Mutations in a nanobody designed against endoribonuclease YbeY

The target was endoribonuclease YbeY from Actinomycetota.

Target sequence: MAKSNNTLNVVFVDEQKEPSTELTVRNEEIVGLATAVLDEEGLSDRLIEVNIYFVDEESIANLNAQHMDQIGPTDVLAFPLDDPKKSDNHDEFLLLGDVVICPKVADRQATNHSYEAEISLLLIHGILHLLGYDHAKEDERLIMEKRQQDILQEYGLDKK

Starting nanobody: EVQLVESGGGLVQPGGSLRLSCAASGFTIDSARMAWFRQAPGKEREFVAESLRVDTALYGASVVGRFTMSRDDSKNTVYLQMNSLRAEDTAVYYCAARDRGRLLGEFEYWGQGTLVTVSS

Predicted structure:
């Protein structure tokens, strides 16, 4: 059934003290990609909020230290809250959680593709972690990696 | 109506400490994203801290390791513990809040600010 309303609320906040003009990504690109990930995961009919943060390297390192056993690399951290798979009530408001990305670390990690592709990969990765893909078994990790590649290819972000 | 009232600012020597308070009314702090910002004379407003969870906060690069954000739900109040203060920490400090479910993600509510001066 086709949806008539936009129910996804993607919040993007840049908390960097001195963002590089060279490492800019437009707000609407972040919001658009995050929305697309949630739509691909079948969640576009849900009342969902997700928060995306850009932060400095010192800030993400401190956040990582606050949670020593956090899943994921120091270039991205994901903090899940509500699990939409555990709610049958599609009128219920859900706060999916937070994805925190450090653009300076992402730039250093972008060895085989553009900075924009790296940011896109980290965003997709973070949102899939919020949705529970990072659990447990090798086959779940492989499914997550395949999903990431499929979304990147659909949006033309898998190469330079 | 929604109000945020900061207190605890003042004059302090370098290396000293202050604890700021932000009392909220008109909403409960657990229904919002709470943050601290500061603005020094002639400079743009700078992010200081944001509470992501009851036990987790994000800090700006200039203050990480020295400042600690906390909250007391029974008093509907957030705090900013500022240690090892430096001259460059001199600013008006603002408490800010953002309602959940807002499309734009901007902080809608701001306190009047409390002045912190770090000087010999």
């Amino acid at each position: 059934m086709a949806k008539s309303n936009n129910t996804l609320n993607v919040v993007f906040v840049d908390e960097q003290k001195e963002p590089s003009t060279e490492l800019t990504v437009r707000n609407e690109e972040i919001v658009g990609l995050a929305t697309a990930v949630l739509d691909e995961e079948g969640l576009s009919d849900r009342l969902i909020e997700v928060n995306i943060y850009f932060v400095d390297e010192e800030s993400i390192a401190n956040l990582n230290a606050q949670h020593m056993d956090q899943i994921g690399p120091t270039d991205v951290l994901a903090f899940p809250l509500d699990d939409p798979k555990k709610s049958d009530n599609h009128d219920e408001f859900l706060l999916l959680g937070d994805v925190v990305i450090c653009p300076k670390v992402a730039d250093r990690q972008a060895t085989n593709h553009s900075y924009e592709a790296e940011i896109s990969l980290l965003l997709i990765h973070g949102i899939l972690h919020l949705l529970g893909y990072d659990h447990a078994k090798e086959d779940e990790r492989l499914i997550m990696e395949k999903r990431q590649q499929d979304i990147l290819q659909e949006y033309g972000l898998d190469k330079k | 109506e929604v109000q945020l009232v900061e207190s605890g600012g003042g004059l302090v020597q370098p290396g000293g400490s202050l604890r700021l308070s932000c009392a909220a009314s008109g909403f409960t702090i657990d229904s919002a994203r709470m943050a601290w910002f500061r603005q020094a004379p002639g400079k743009e407003r700078e992010f200081v801290a944001e509470s992501l969870r009851v036990d987790t906060a994000l800090y700006g690069a200039s203050v990480v390791g020295r400042f600690t954000m906390s909250r007391d739900d029974s008093k509907n109040t957030v705090y900013l513990q500022m240690n090892s203060l430096r001259a460059e920490d001199t600013a008006v400090y603002y408490c800010a809040a953002r309602d959940r479910g807002r499309l734009l993600g901007e902080f809608e509510y701001w306190g009047q600010g409390t002045l912190v001066t770090v000087s010999s």

All structures and binding outcomes described here were computed predictions, and none was measured experimentally.

1. R53T, in CDR2 of the nanobody (numbered sequentially along the chain), was expected to weaken the complex greatly. Arg53 had hydrogen-bonded to the backbone of target Phe79 and Pro80 and rested against Phe79 and Leu81. The variant could not be placed reliably on the target, possibly because threonine is too short to reach those backbone groups. The starting design remained the current lead.

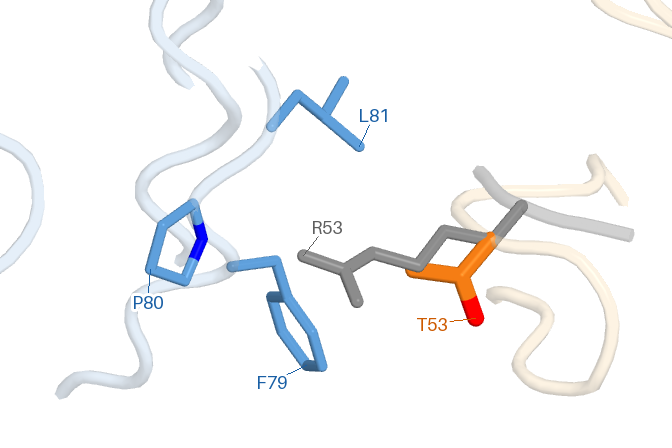
R53T beside target Phe79, Pro80 and Leu81, with the old side chain in gray, the new one in orange and target residues in blue. Throughout, dashed lines are the polar contacts of just the one model drawn; the description keeps to bonds found in a majority of the models.

2. It would seem that A57Y/R100L/G105L left predicted affinity far lower. In the current lead, the Ala57 backbone hydrogen-bonded to target Gln66, Arg100 lay against target Leu95, and Gly105 grazed target Val11 and Val13. No dependable binding mode emerged afterwards. Added bulk or lost charge could have been responsible, but the mutations were not separated.

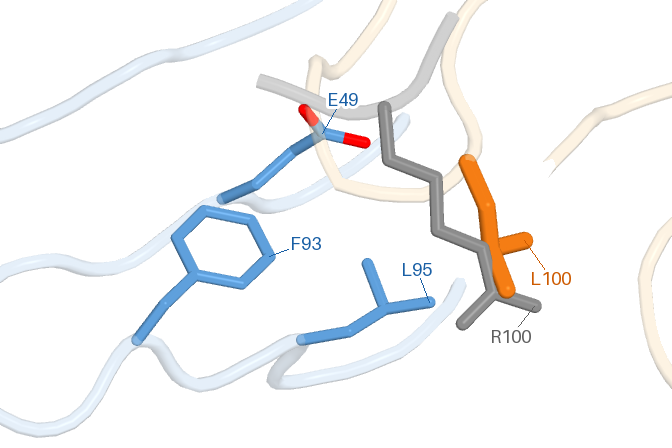
R100L, overlaid on the earlier design's pose, near target Glu49, Phe93 and Leu95.

3. Predicted binding by the E50Y/R98Y/G101V variant trailed that of the current lead by a wide margin. Glu50 had sat near the like charge of target Glu15, but had also packed against and hydrogen-bonded to target Tyr53. Arg98 had hydrogen-bonded to target Asn51 and Tyr53, and the Gly101 backbone to target Glu49. The variant's placement was uncertain, suggesting that disruption along this target strand outweighed any relief of repulsion.

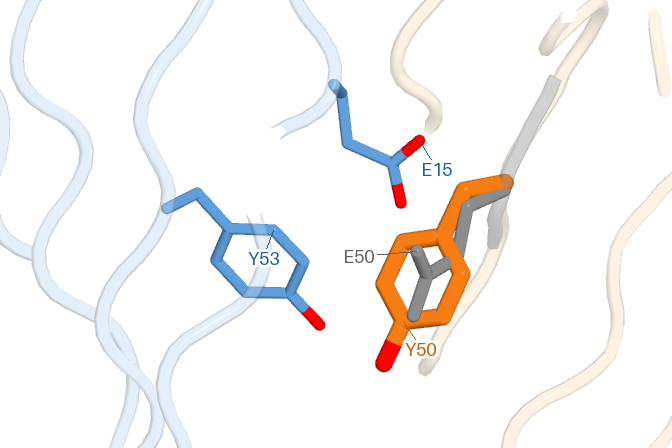
E50Y, overlaid on the earlier design's pose, with target Glu15 and Tyr53.

4. T56V/Y59D/R102Y seemed to diminish computed affinity sharply, leaving no well-defined complex. Thr56 had touched target His67 and made a hydrogen bond to it that a valine side chain cannot form. Tyr59 and Arg102 had bonded to target Ser59 and Asn9, respectively, through their own backbones, so those contacts said little about side-chain preference. No single mutation could be blamed.

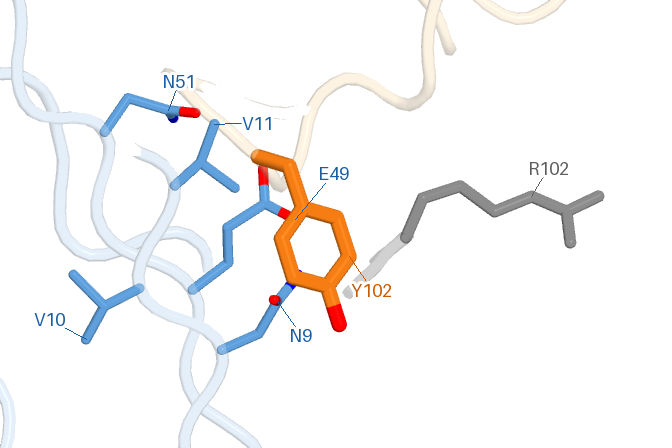
R102Y, overlaid on the earlier design's pose, near target Asn9, Val11, Glu49 and Asn51.

5. When L52M was introduced into the current lead, modelled binding was greatly weakened. Leu52 in CDR2 had nestled against target Tyr53 and Leu63, whereas the methionine variant found no reliable position on the target. Both side chains are hydrophobic, so the compact, branched shape of leucine may have mattered.

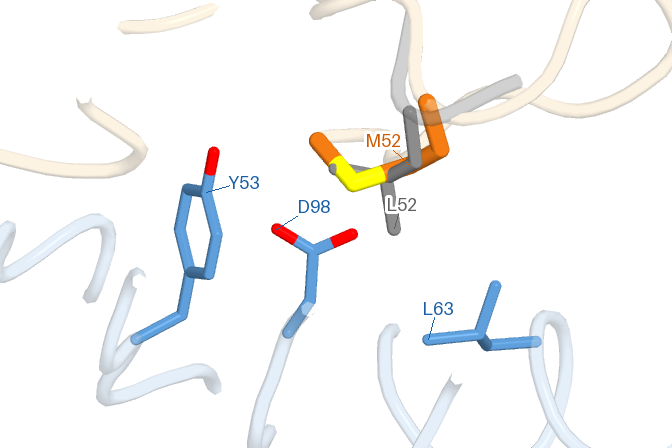
L52M, overlaid on the earlier design's pose, among target Tyr53, Leu63 and Asp98.

6. R33T/R53E/D55E was expected to weaken the complex severely. Arg33 in CDR1 had formed a salt bridge with target Asp98 and a hydrogen bond to target Tyr53. Arg53 had engaged target Phe79 through Leu81, while Asp55 had only brushed target Gln66. The variant could not be positioned with confidence. Losing two positive charges and adding a negative one plausibly suited the region around target Asp98 poorly, although individual effects were unresolved.

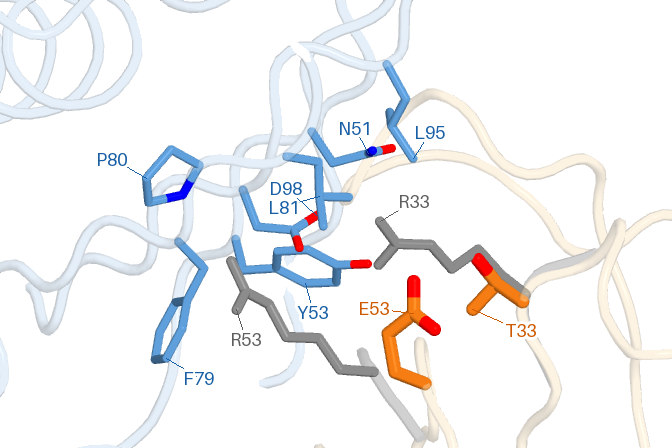
R53E and R33T, overlaid on the earlier design's pose, near target Tyr53, Phe79, Pro80, Leu81 and Asp98.

7. It would seem that L103R, in CDR3, left predicted affinity higher. Leu103 had lightly touched target Asn9 and Val10, and arginine made similarly faint contact with target Asn5, Asn6, Leu8 and Asn9. A long polar side chain probably suited this asparagine-rich stretch better. Elsewhere, Ser62 gained a hydrogen bond to target Lys17 and Val64 met target Glu58, while Leu52 lost contact with target Leu63 and Arg53 lost its bond to the backbone of target Pro80. This variant became the current lead.

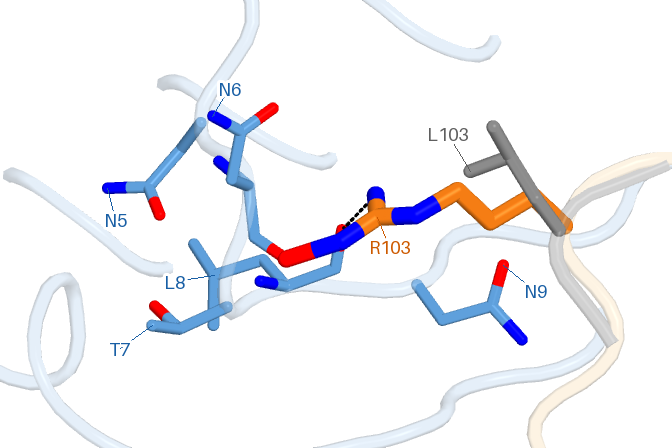
L103R alongside target Asn5, Asn6, Thr7, Leu8 and Asn9.

8. Computed binding by the R103Y variant fell far behind that of the current lead. Arg103 had skimmed the target's N-terminal segment, and with tyrosine there was no trustworthy model of the complex. A rigid aromatic ring may have fitted poorly, though such light contacts did not explain the size of the loss.

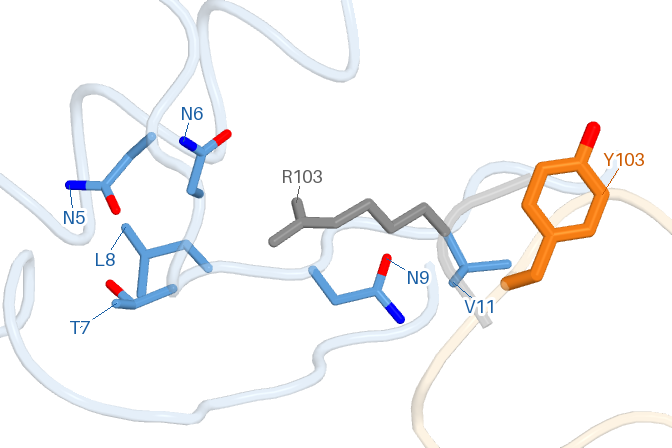
R103Y, overlaid on the earlier design's pose, with target Asn5 through Asn9 and Val11.

9. R98G seemed to reduce predicted affinity drastically. Arg98 in CDR3 had hydrogen-bonded to target Asn51 and Tyr53, and the glycine variant had no well-determined binding mode. Removing the side chain eliminated those hydrogen-bond donors and may also have loosened the loop.

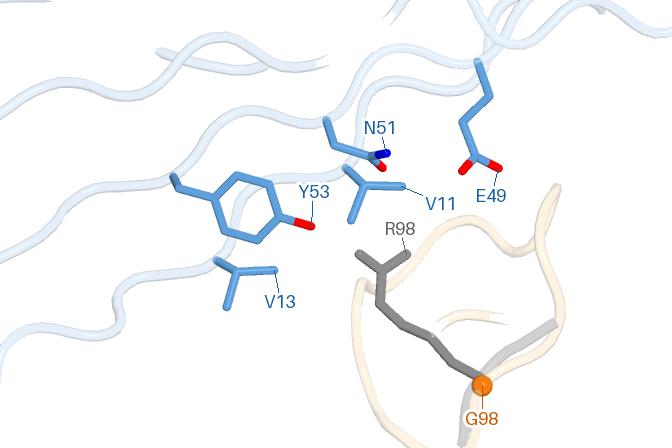
R98G near target Val11, Val13, Glu49, Asn51 and Tyr53.

10. When R103P was introduced into the current lead, modelled binding was weakened. Of arginine's light contacts with target Asn5, Asn6, Leu8 and Asn9, proline kept only the last. Its short ring, which cannot donate hydrogen bonds, probably offered little to this polar segment.

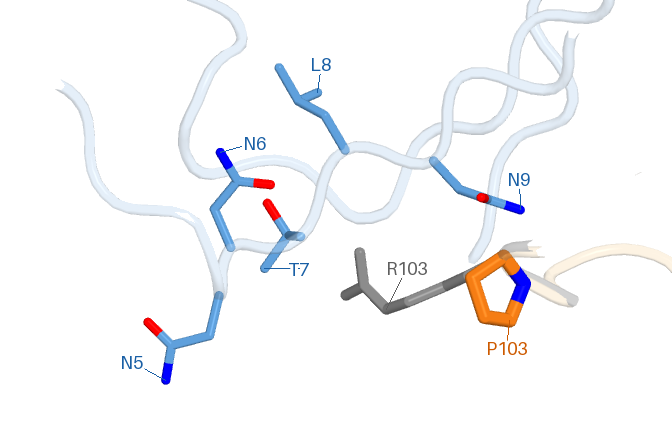
R103P next to target Asn5 through Asn9.

11. R103K was expected to leave the strength of the complex about unchanged. Lysine grazed target Asn9 and Val11 rather than extending toward Asn5, and binder Leu58 lost contact with target Leu63. Taken with leucine, tyrosine and proline, this suggested that a long, flexible, positive side chain mattered more here than any particular contact. Arg103 was retained.

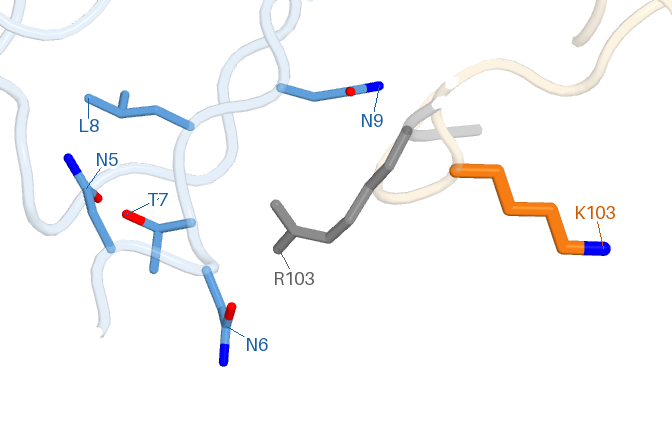
R103K beside target Asn5 through Asn9.

12. It would seem that G101A left computed affinity lower. The backbone of Gly101 in CDR3 had hydrogen-bonded to target Glu49, whereas alanine made only marginal contact with target Asn9 and Glu49. The added methyl group may have hindered the close approach or backbone conformation that the bond required. Glycine was kept.

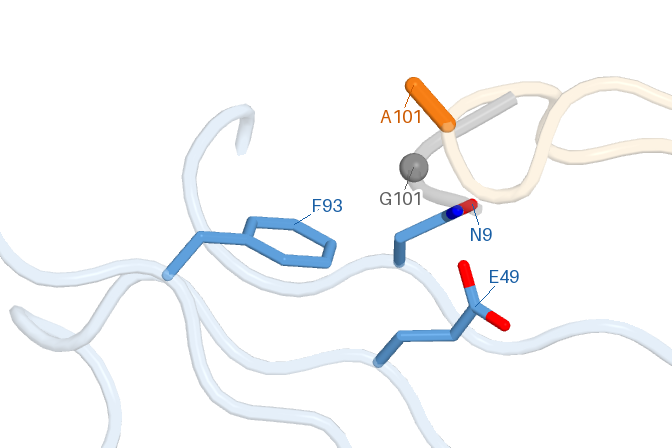
G101A with target Asn9, Glu49 and Phe93.

13. Predicted binding by the L58I variant surpassed that of the current lead. Leu58 in CDR2 had rested on target Tyr53, Val55 and Leu63. Isoleucine kept the first two contacts, and binder Arg53 regained its hydrogen bond to the backbone of target Pro80. Branching closer to the main chain may have seated CDR2 better on this largely hydrophobic patch. L58I was carried forward with L103R.

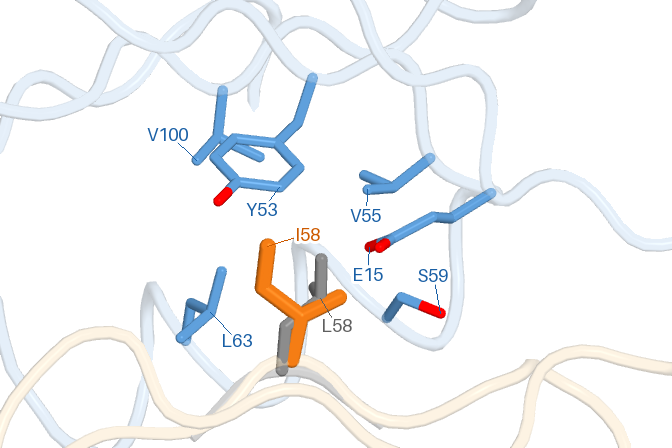
L58I among target Tyr53, Val55, Leu63 and Val100.

14. G105P seemed to leave modelled affinity intact. Gly105 in CDR3 had just reached target Val11, and proline extended this faint contact to target Phe12 and Val13, while binder Arg33 lost its hydrogen bond to target Tyr53. The loop apparently tolerated a rigid residue here, but the mutation was not adopted from this variant.

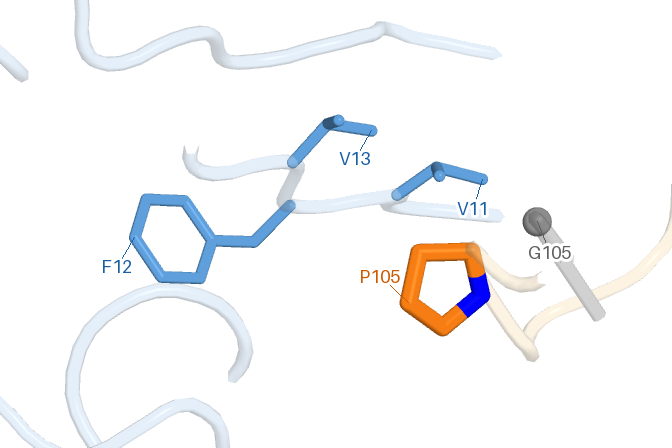
G105P beside target Val11, Phe12 and Val13.

15. When R98I was introduced into the current lead, predicted binding was greatly weakened. Arg98 had formed a salt bridge with target Glu49 and hydrogen bonds to target Asn51 and Tyr53, whereas isoleucine made no persistent contact. Arg33 also lost its salt bridge to target Asp98, and Arg53 its bond to target Pro80. New packing of Arg53 on target Leu95 and of Val54 on target Phe79 and Leu81 did not compensate. As with R98G, the result pointed to a need for arginine's reach and polar tip.

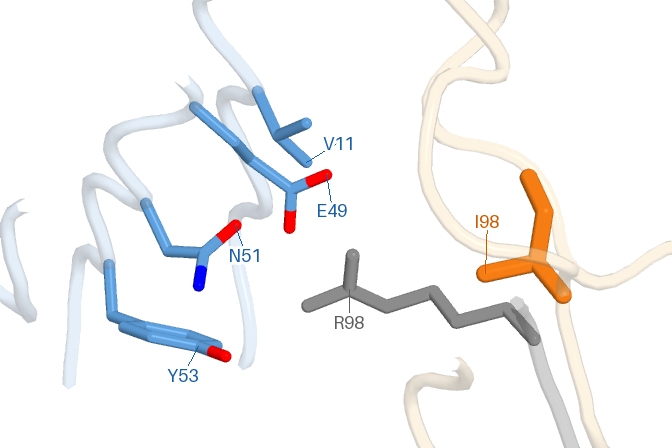
R98I near target Val11, Glu49, Asn51 and Tyr53.

16. T56I/L104G/G105P was expected to strengthen the complex. Ile56 gave up threonine's hydrogen bond to target His67 but lay against both His67 and Phe79, rings well suited to a nonpolar neighbor. Gly104 brushed target Val11, where leucine had made no lasting contact, and Pro105 settled on target Val13. Leu52 exchanged contact with target Phe79 for Asp98, and Arg33 lost its bond to target Tyr53. Because G105P alone had been neutral, the gain probably required one or both of the other mutations, perhaps together with the proline. All three were kept.

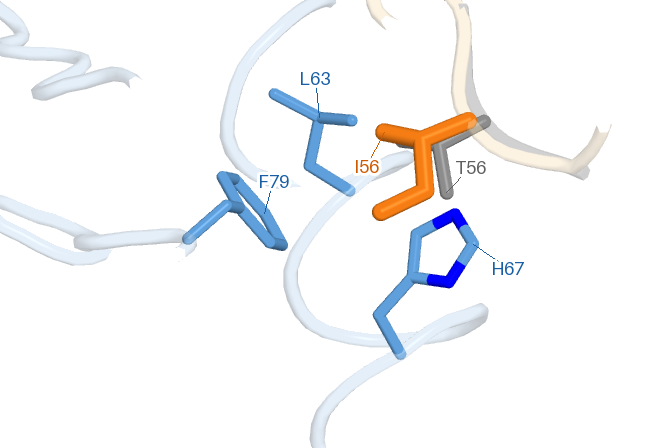
T56I with target Leu63, His67 and Phe79.

The best design overall was T56I/L58I/L103R/L104G/G105P. It was predicted to bind far better than the starting nanobody, and its interface was modelled with confidence.

Final sequence: EVQLVESGGGLVQPGGSLRLSCAASGFTIDSARMAWFRQAPGKEREFVAESLRVDIAIYGASVVGRFTMSRDDSKNTVYLQMNSLRAEDTAVYYCAARDRGRRGPEFEYWGQGTLVTVSS

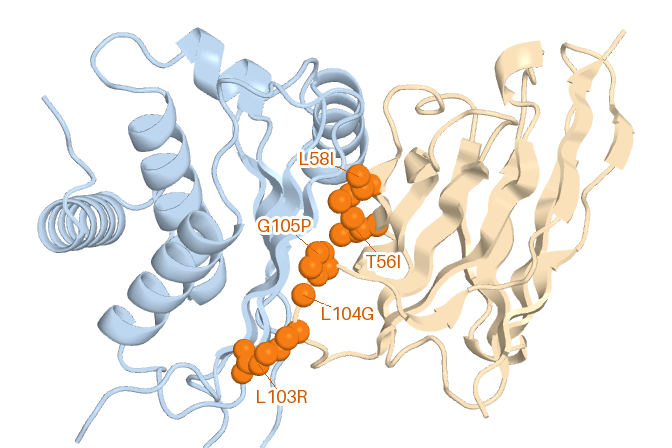
The whole final complex, with the target in pale blue, the binder in pale orange and side chains that differ from the start as orange spheres.

In CDR2, the predictions favored branched hydrophobic side chains: Leu52 and Ile58 around target Tyr53 and, as part of a combined change, Ile56 against target His67 and Phe79. They also favored Arg53, which in the final model bonded to the backbone of target Phe79 and Pro80 and formed a salt bridge with target Asp98. Binder Phe47, Glu50, Tyr59, Ala61, Ser62 and Val64 extended the interface but were not tested individually.

In CDR3, the predictions favored glycine at 101, whose backbone bonded to target Asn9 and Glu49, and a long positive side chain at 103, where arginine ultimately hydrogen-bonded to the backbone of target Asn6 and Leu8. Arg100 added packing against target Phe93 and Leu95, as did Pro105 against target Val13. Arg98 was strongly preferred to both replacements, although it was not among the final model's main contacts. The predictions argued against short, uncharged substitutes for Arg53 or Arg98, methionine at 52, even a methyl group at 101, and tyrosine or proline at 103.